A tyrosine on one strand of the target, a bacterial RES domain-containing protein, lay against two helices of the starting minibinder. The site around it combined other aromatic side chains with a leucine-rich helix.

The target sequence: MVLWRISNHRTLDGLGGMRASGRWSSRGRPVVYCAPDPSTALLETLVHLEVDTEDIPDAFQWLRISVPEDIALHNADITYLPQDWGQHPHLTQVYGDRWLADGAAPLLLVPSVLVPETWNVLLNPRHPAAARCTISATYRYPLDTRLSQRPRSPS

The 79-residue starting binder: GVSKEEKKFFLSIFKGFALVLMVIMKRNPKGSKRYLAAKKLLKKTQKKIREFKKDDDATEEEYEKVFNDILSQVFGIIF

That tyrosine was Y141. From the binder's first helix, F9 and F10 rested on it, while F17 and V20 met target L42 and L43. From the third helix, E60 and E64 also touched Y141, and F67, L71 and F75 covered hydrophobic target residues.

Nothing was measured in a lab: every structure and outcome here was computed. Each design was made from, and compared with, the best one so far, which I call the baseline.

Relative to the baseline, S12V did not appreciably alter the predicted association with the target. Serine in the first helix had leaned on target P38, and valine did the same. New contacts elsewhere, including binder V20 with target L46, brought no clear benefit, so serine stayed.

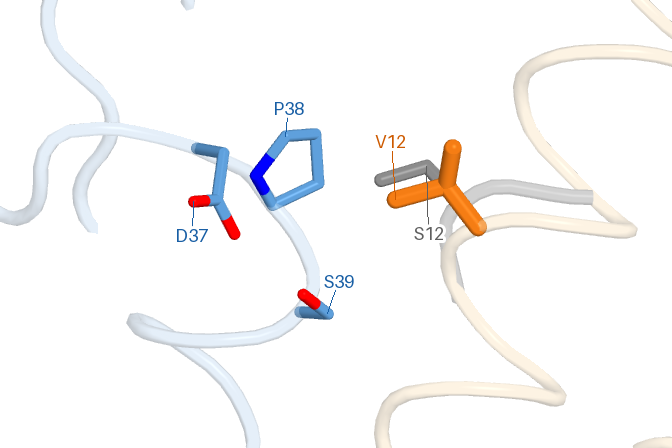
S12V beside target D37, P38 and S39, with the old side chain in gray, the new one in orange and target residues in blue. In every panel, a dashed line is a polar contact in that particular model; the discussion ignores those that don't recur across predictions.

Consider F9Y with F67Q, which greatly worsened predicted binding. Binder F9 had nestled among target W4, P38, W62, Y139 and Y141, and binder F67 had met W62 from the third helix. The mutant could not be placed reliably on the target. Adding polar groups to this aromatic patch may have been costly, but neither mutation could be blamed alone, and both were dropped.

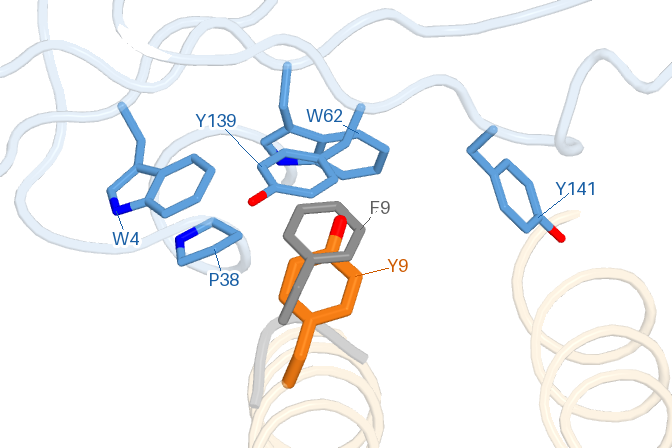
F9Y with target W4, P38, W62, Y139 and Y141.

With E64R, the binder was predicted to grip the target far better. This third-helix position lay against target Y141 both before and after the charge reversal. The binder shifted, however: its S12 gained a hydrogen bond to the backbone of target S39, and its L19 and V20 reached target L43 and L46, while its L71 and F79 lost contacts. Shedding a negative charge beside the aromatic ring may have favored this arrangement. The design became the baseline.

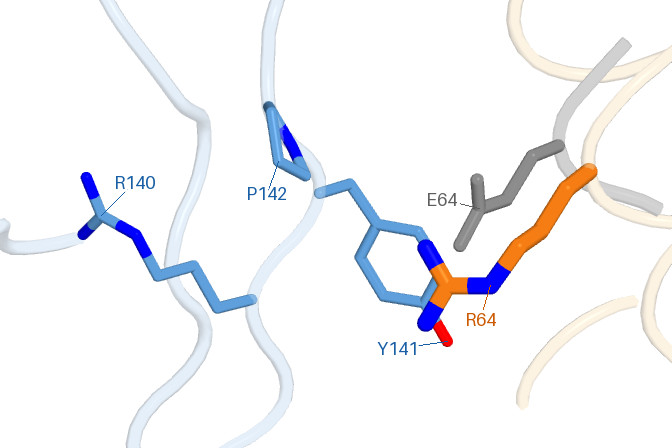
E64R next to target R140, Y141 and P142.

I'd call E6D with I13V a predicted winner for binding the target. In the first helix, E6 had made no lasting contact, whereas aspartate grazed target Y139. Binder I13 had touched target W62 and Y141, and the smaller valine kept only W62. Binder L71 also regained target L147. The contacts did not show which mutation helped, and both were carried into the new baseline.

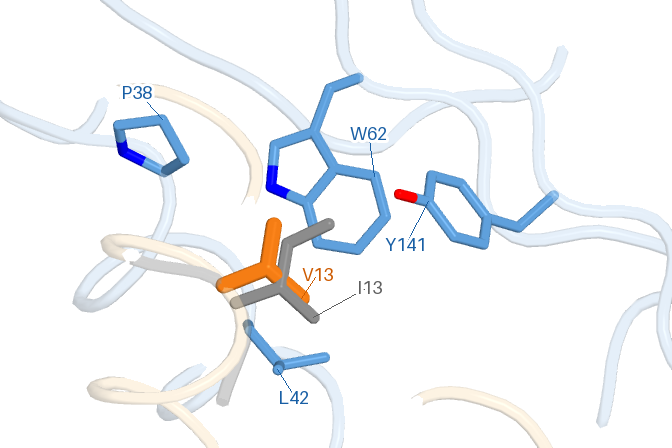
I13V among target P38, L42, W62 and Y141.

Computed for V20T with N68Y: much weaker binding to the target. Binder V20 had sat against target L43 and L46, while N68, in the third helix, had only brushed target P142. No trustworthy placement emerged for the mutant. Threonine would bring a hydroxyl to a greasy surface and tyrosine would add bulk near a target loop, so either might have hurt. Neither was kept.

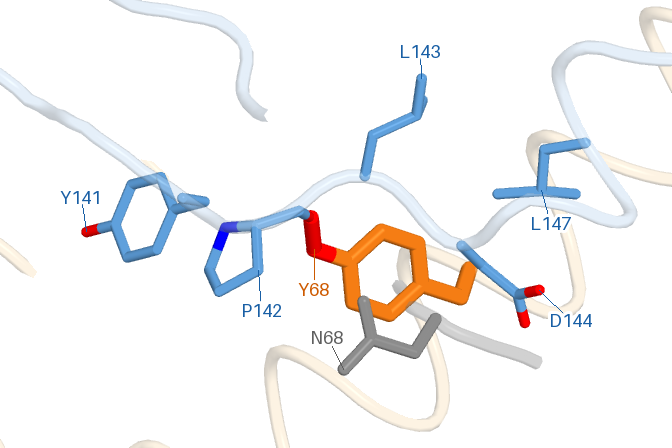
N68Y alongside target Y141, P142, L143, D144 and L147.

Relative to the baseline, F10W with V20T sharply weakened the modelled association. Tryptophan still touched target Y141, but threonine traded target L43 and L46 for V115. The binder moved, separating its V13 from target W62 and its F17 from target L42, and breaking the hydrogen bond from its S12. Either mutation could have unseated the first helix, and the pair was discarded.

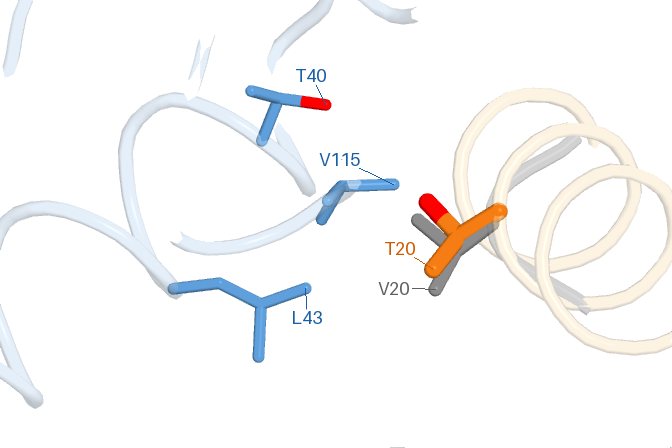
V20T near target T40, L43 and V115, with the old binder laid onto the new pose.

Consider F67W with L71F, which made predicted binding much worse. Tryptophan kept the contacts that binder F67 had made with target W62 and Y141. One turn along, phenylalanine held on to target F60 but exchanged L147 for L46 and L143. The contacts alone did not explain the loss, though two larger side chains might have crowded the third helix against the target. The baseline stood.

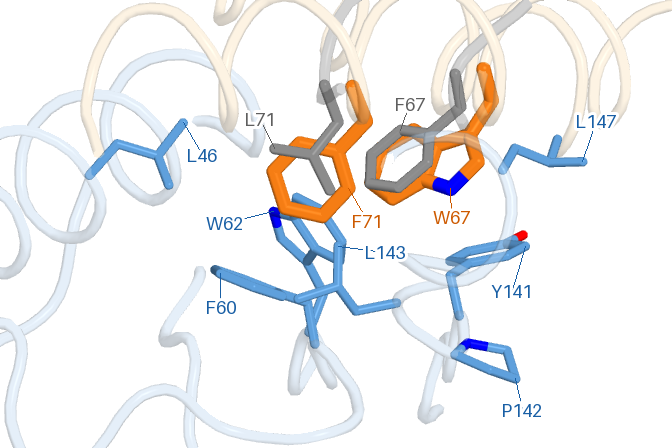
L71F and F67W with target residues including L46, F60, W62, Y141 and L143.

With R64E and N68Y, the binder was expected to grip the target far less well. In the baseline, binder R64 donated a hydrogen bond to the backbone of target R140, which glutamate lost while staying on Y141. Tyrosine bonded to the backbone of target P142 and lay against L143 and L147, but the binder shifted and its V13 and F17 left target W62 and L42. Restoring the negative charge plausibly contributed, though this design could not isolate it. Both mutations were rejected.

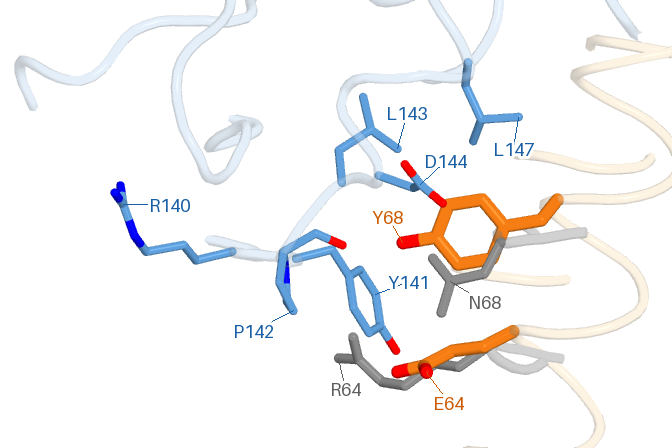
N68Y and R64E beside target R140 through D144 and L147.

I'd call N68Y on its own a heavy loser for predicted binding. Where asparagine had only skimmed target P142, tyrosine hydrogen-bonded to the backbone of P142 and L143 and pressed against that stretch through D144. Elsewhere, binder L19 lost target L43 and binder F79 lost target I56. The richer local contacts may have come at the expense of the wider fit, and asparagine stayed.

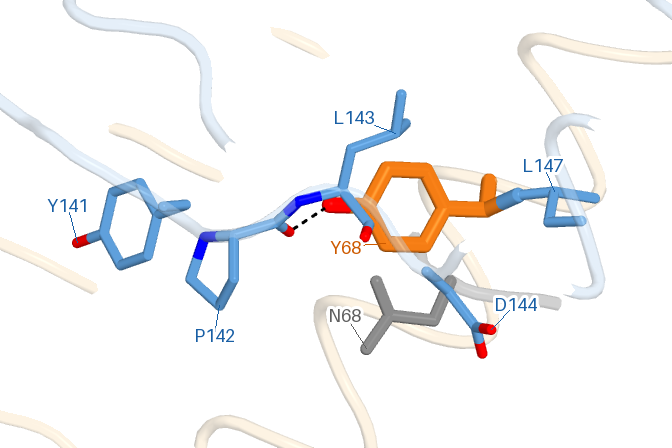
N68Y with target Y141 through D144 and L147.

Computed for E60Q with N68Y: essentially unaltered binding. Neither glutamate nor glutamine at binder position 60, in the third helix, held a steady contact. Tyrosine again bonded to the backbone of target P142 but now rested on Y141, and binder R27 gained a salt bridge to target E50. E60Q thus appeared to offset the cost of N68Y, perhaps by removing negative charge, although no direct contact explained it. The baseline was retained.

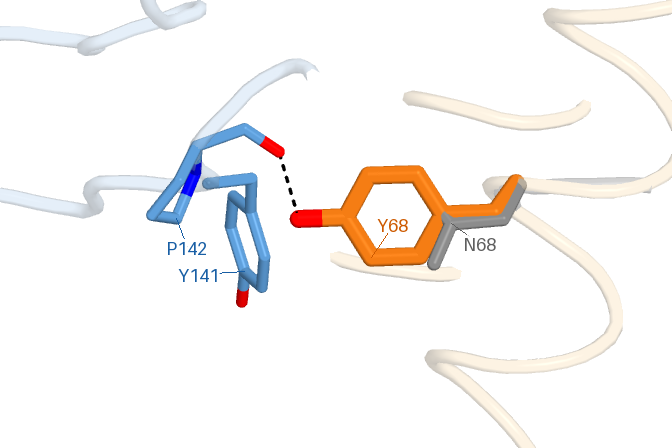
N68Y next to target Y141 and P142.

Relative to the baseline, F10W alone greatly weakened the predicted association. The larger ring remained on target Y141, but the binder moved much as it had when V20T was also present. Its V13 and F17 left target W62 and L42 for P38 and S39, and its S12 lost the hydrogen bond to S39. Tryptophan was enough to produce this shift, probably through its bulk, so phenylalanine stayed.

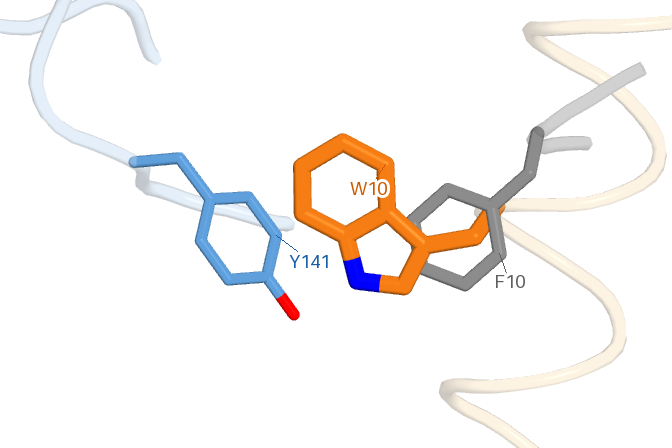
F10W against target Y141.

Consider R34K, which left predicted binding about where it was. Arginine in the binder's second helix had formed a salt bridge with target E50, whereas the shorter lysine kept the charge but found no regular partner. That bridge apparently contributed little, as is common for charge pairs exposed to water. The mutation was not adopted.

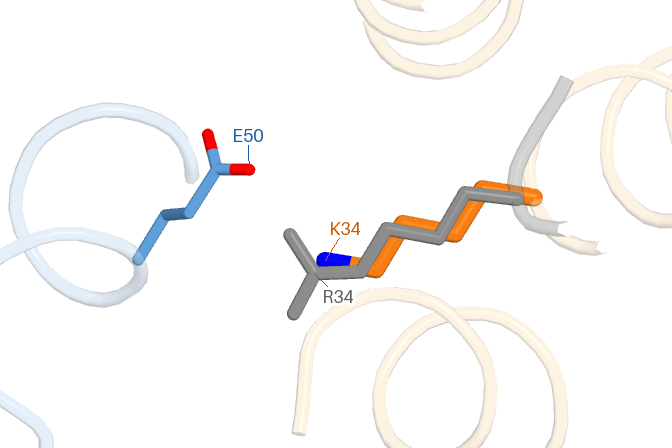
R34K and target E50.

With F9I, the binder's modelled grip was far worse. Isoleucine still reached target W4 and Y139, but lost P38, W62 and Y141. Both side chains are hydrophobic, so this single mutation suggested that the pocket needed the reach and flat face of the phenyl ring. F9 was kept.

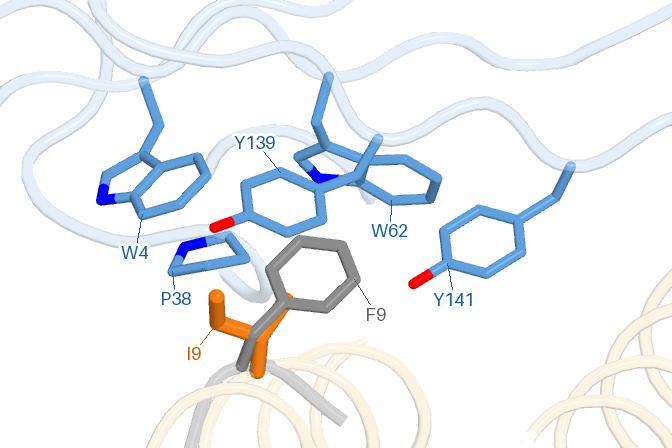
F9I amid target W4, P38, W62, Y139 and Y141.

I'd call F9M with V13P a loser for predicted binding, by a wide margin. Methionine preserved the contacts of binder F9 except for target Y141. Proline kept valine's contact with target W62 and added Y141, but neighboring binder S12 lost its bond to target S39. Proline lacks the backbone hydrogen that helps hold a helix together, so distortion, the missing aromatic ring or both could have been responsible. Neither mutation went forward.

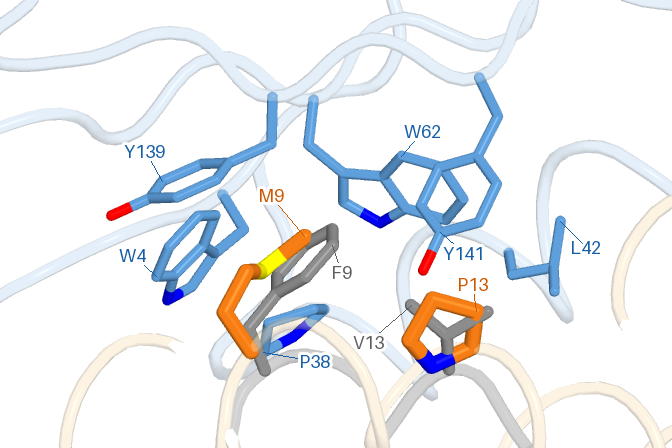
F9M and V13P with target W4, P38, L42, W62, Y139 and Y141.

Computed for R27H with F75E: far weaker binding. In the first helix, R27 had lightly touched target V47, E50 and L114, while histidine met P116 as the binder shifted. Binder F75 had lain against target I56 and L147, but glutamate only grazed L46, T145 and L147. A charge on that hydrophobic surface seemed the likelier culprit, though it was not tested alone. The pair was dropped.

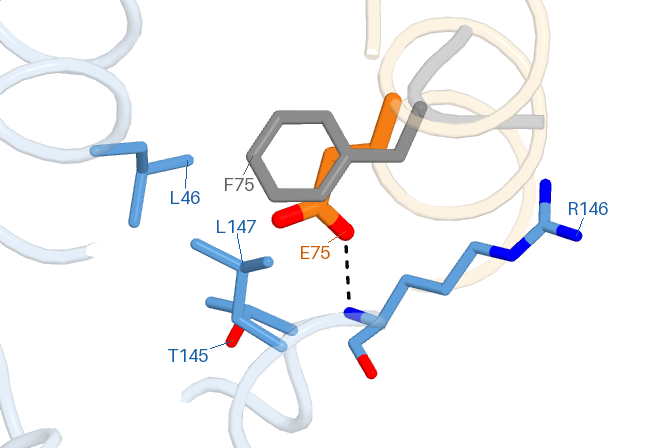
F75E near target L46, T145, R146 and L147, with the old binder laid onto the new pose.

Relative to the baseline, R64Q with L71I made little difference to the predicted association. Glutamine stayed on target Y141 without arginine's bond to the R140 backbone, and isoleucine kept target F60 while swapping L147 for L143. Unless the mutations offset each other, that hydrogen bond was dispensable, and the earlier gain from E64R may have owed more to removing glutamate. The baseline did not change.

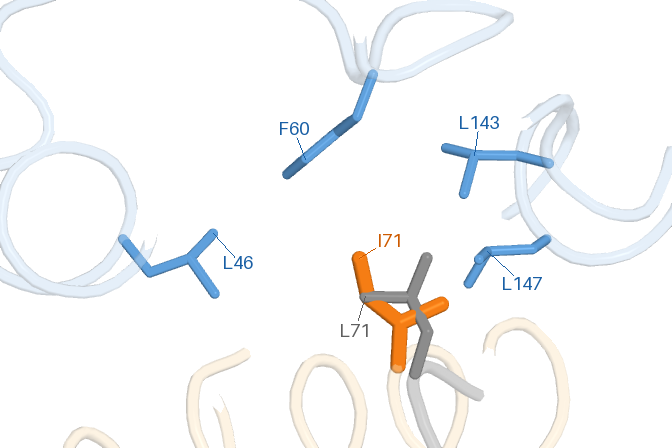
L71I among target L46, F60, L143 and L147.

The best design overall carried E6D, I13V and E64R, and was predicted to bind far better than the starting binder, with a confidently modelled interface.

Its sequence: GVSKEDKKFFLSVFKGFALVLMVIMKRNPKGSKRYLAAKKLLKKTQKKIREFKKDDDATEEEYRKVFNDILSQVFGIIF

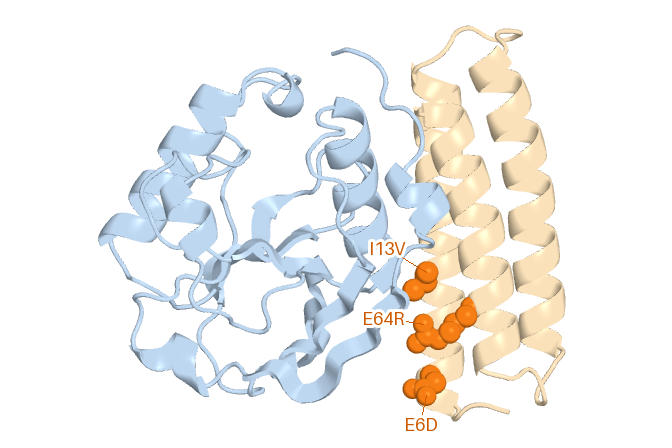
The whole final complex, with the target in pale blue, the binder in pale orange and the side chains changed by E6D, I13V and E64R as orange spheres.

For this target, the predictions favored a hydrophobic face built from two helices, with side chains of closely matched size. On the first helix, that meant phenylalanine at binder position 9 for the pocket lined by target W4, P38, W62, Y139 and Y141, and another at position 10 against Y141. Binder V13 covered target W62, while binder F17, L19 and V20 met the target's leucine-rich helix. On the third helix, F67, an aliphatic residue at 71 and F75 covered target W62, F60, I56 and L147. The clearest gain came from replacing glutamate with arginine at binder position 64, where glutamine also served alongside L71I. The salt bridge from binder R34 appeared optional.

The predictions argued against isoleucine at binder position 9, tryptophan at 10, glutamate at 64 and tyrosine at 68 unless E60Q accompanied it. With less certainty, because these mutations came only in pairs, they also disfavored polar or charged residues at 20, 67 and 75, proline at 13, tyrosine or methionine at 9, and larger side chains at 67 and 71 together.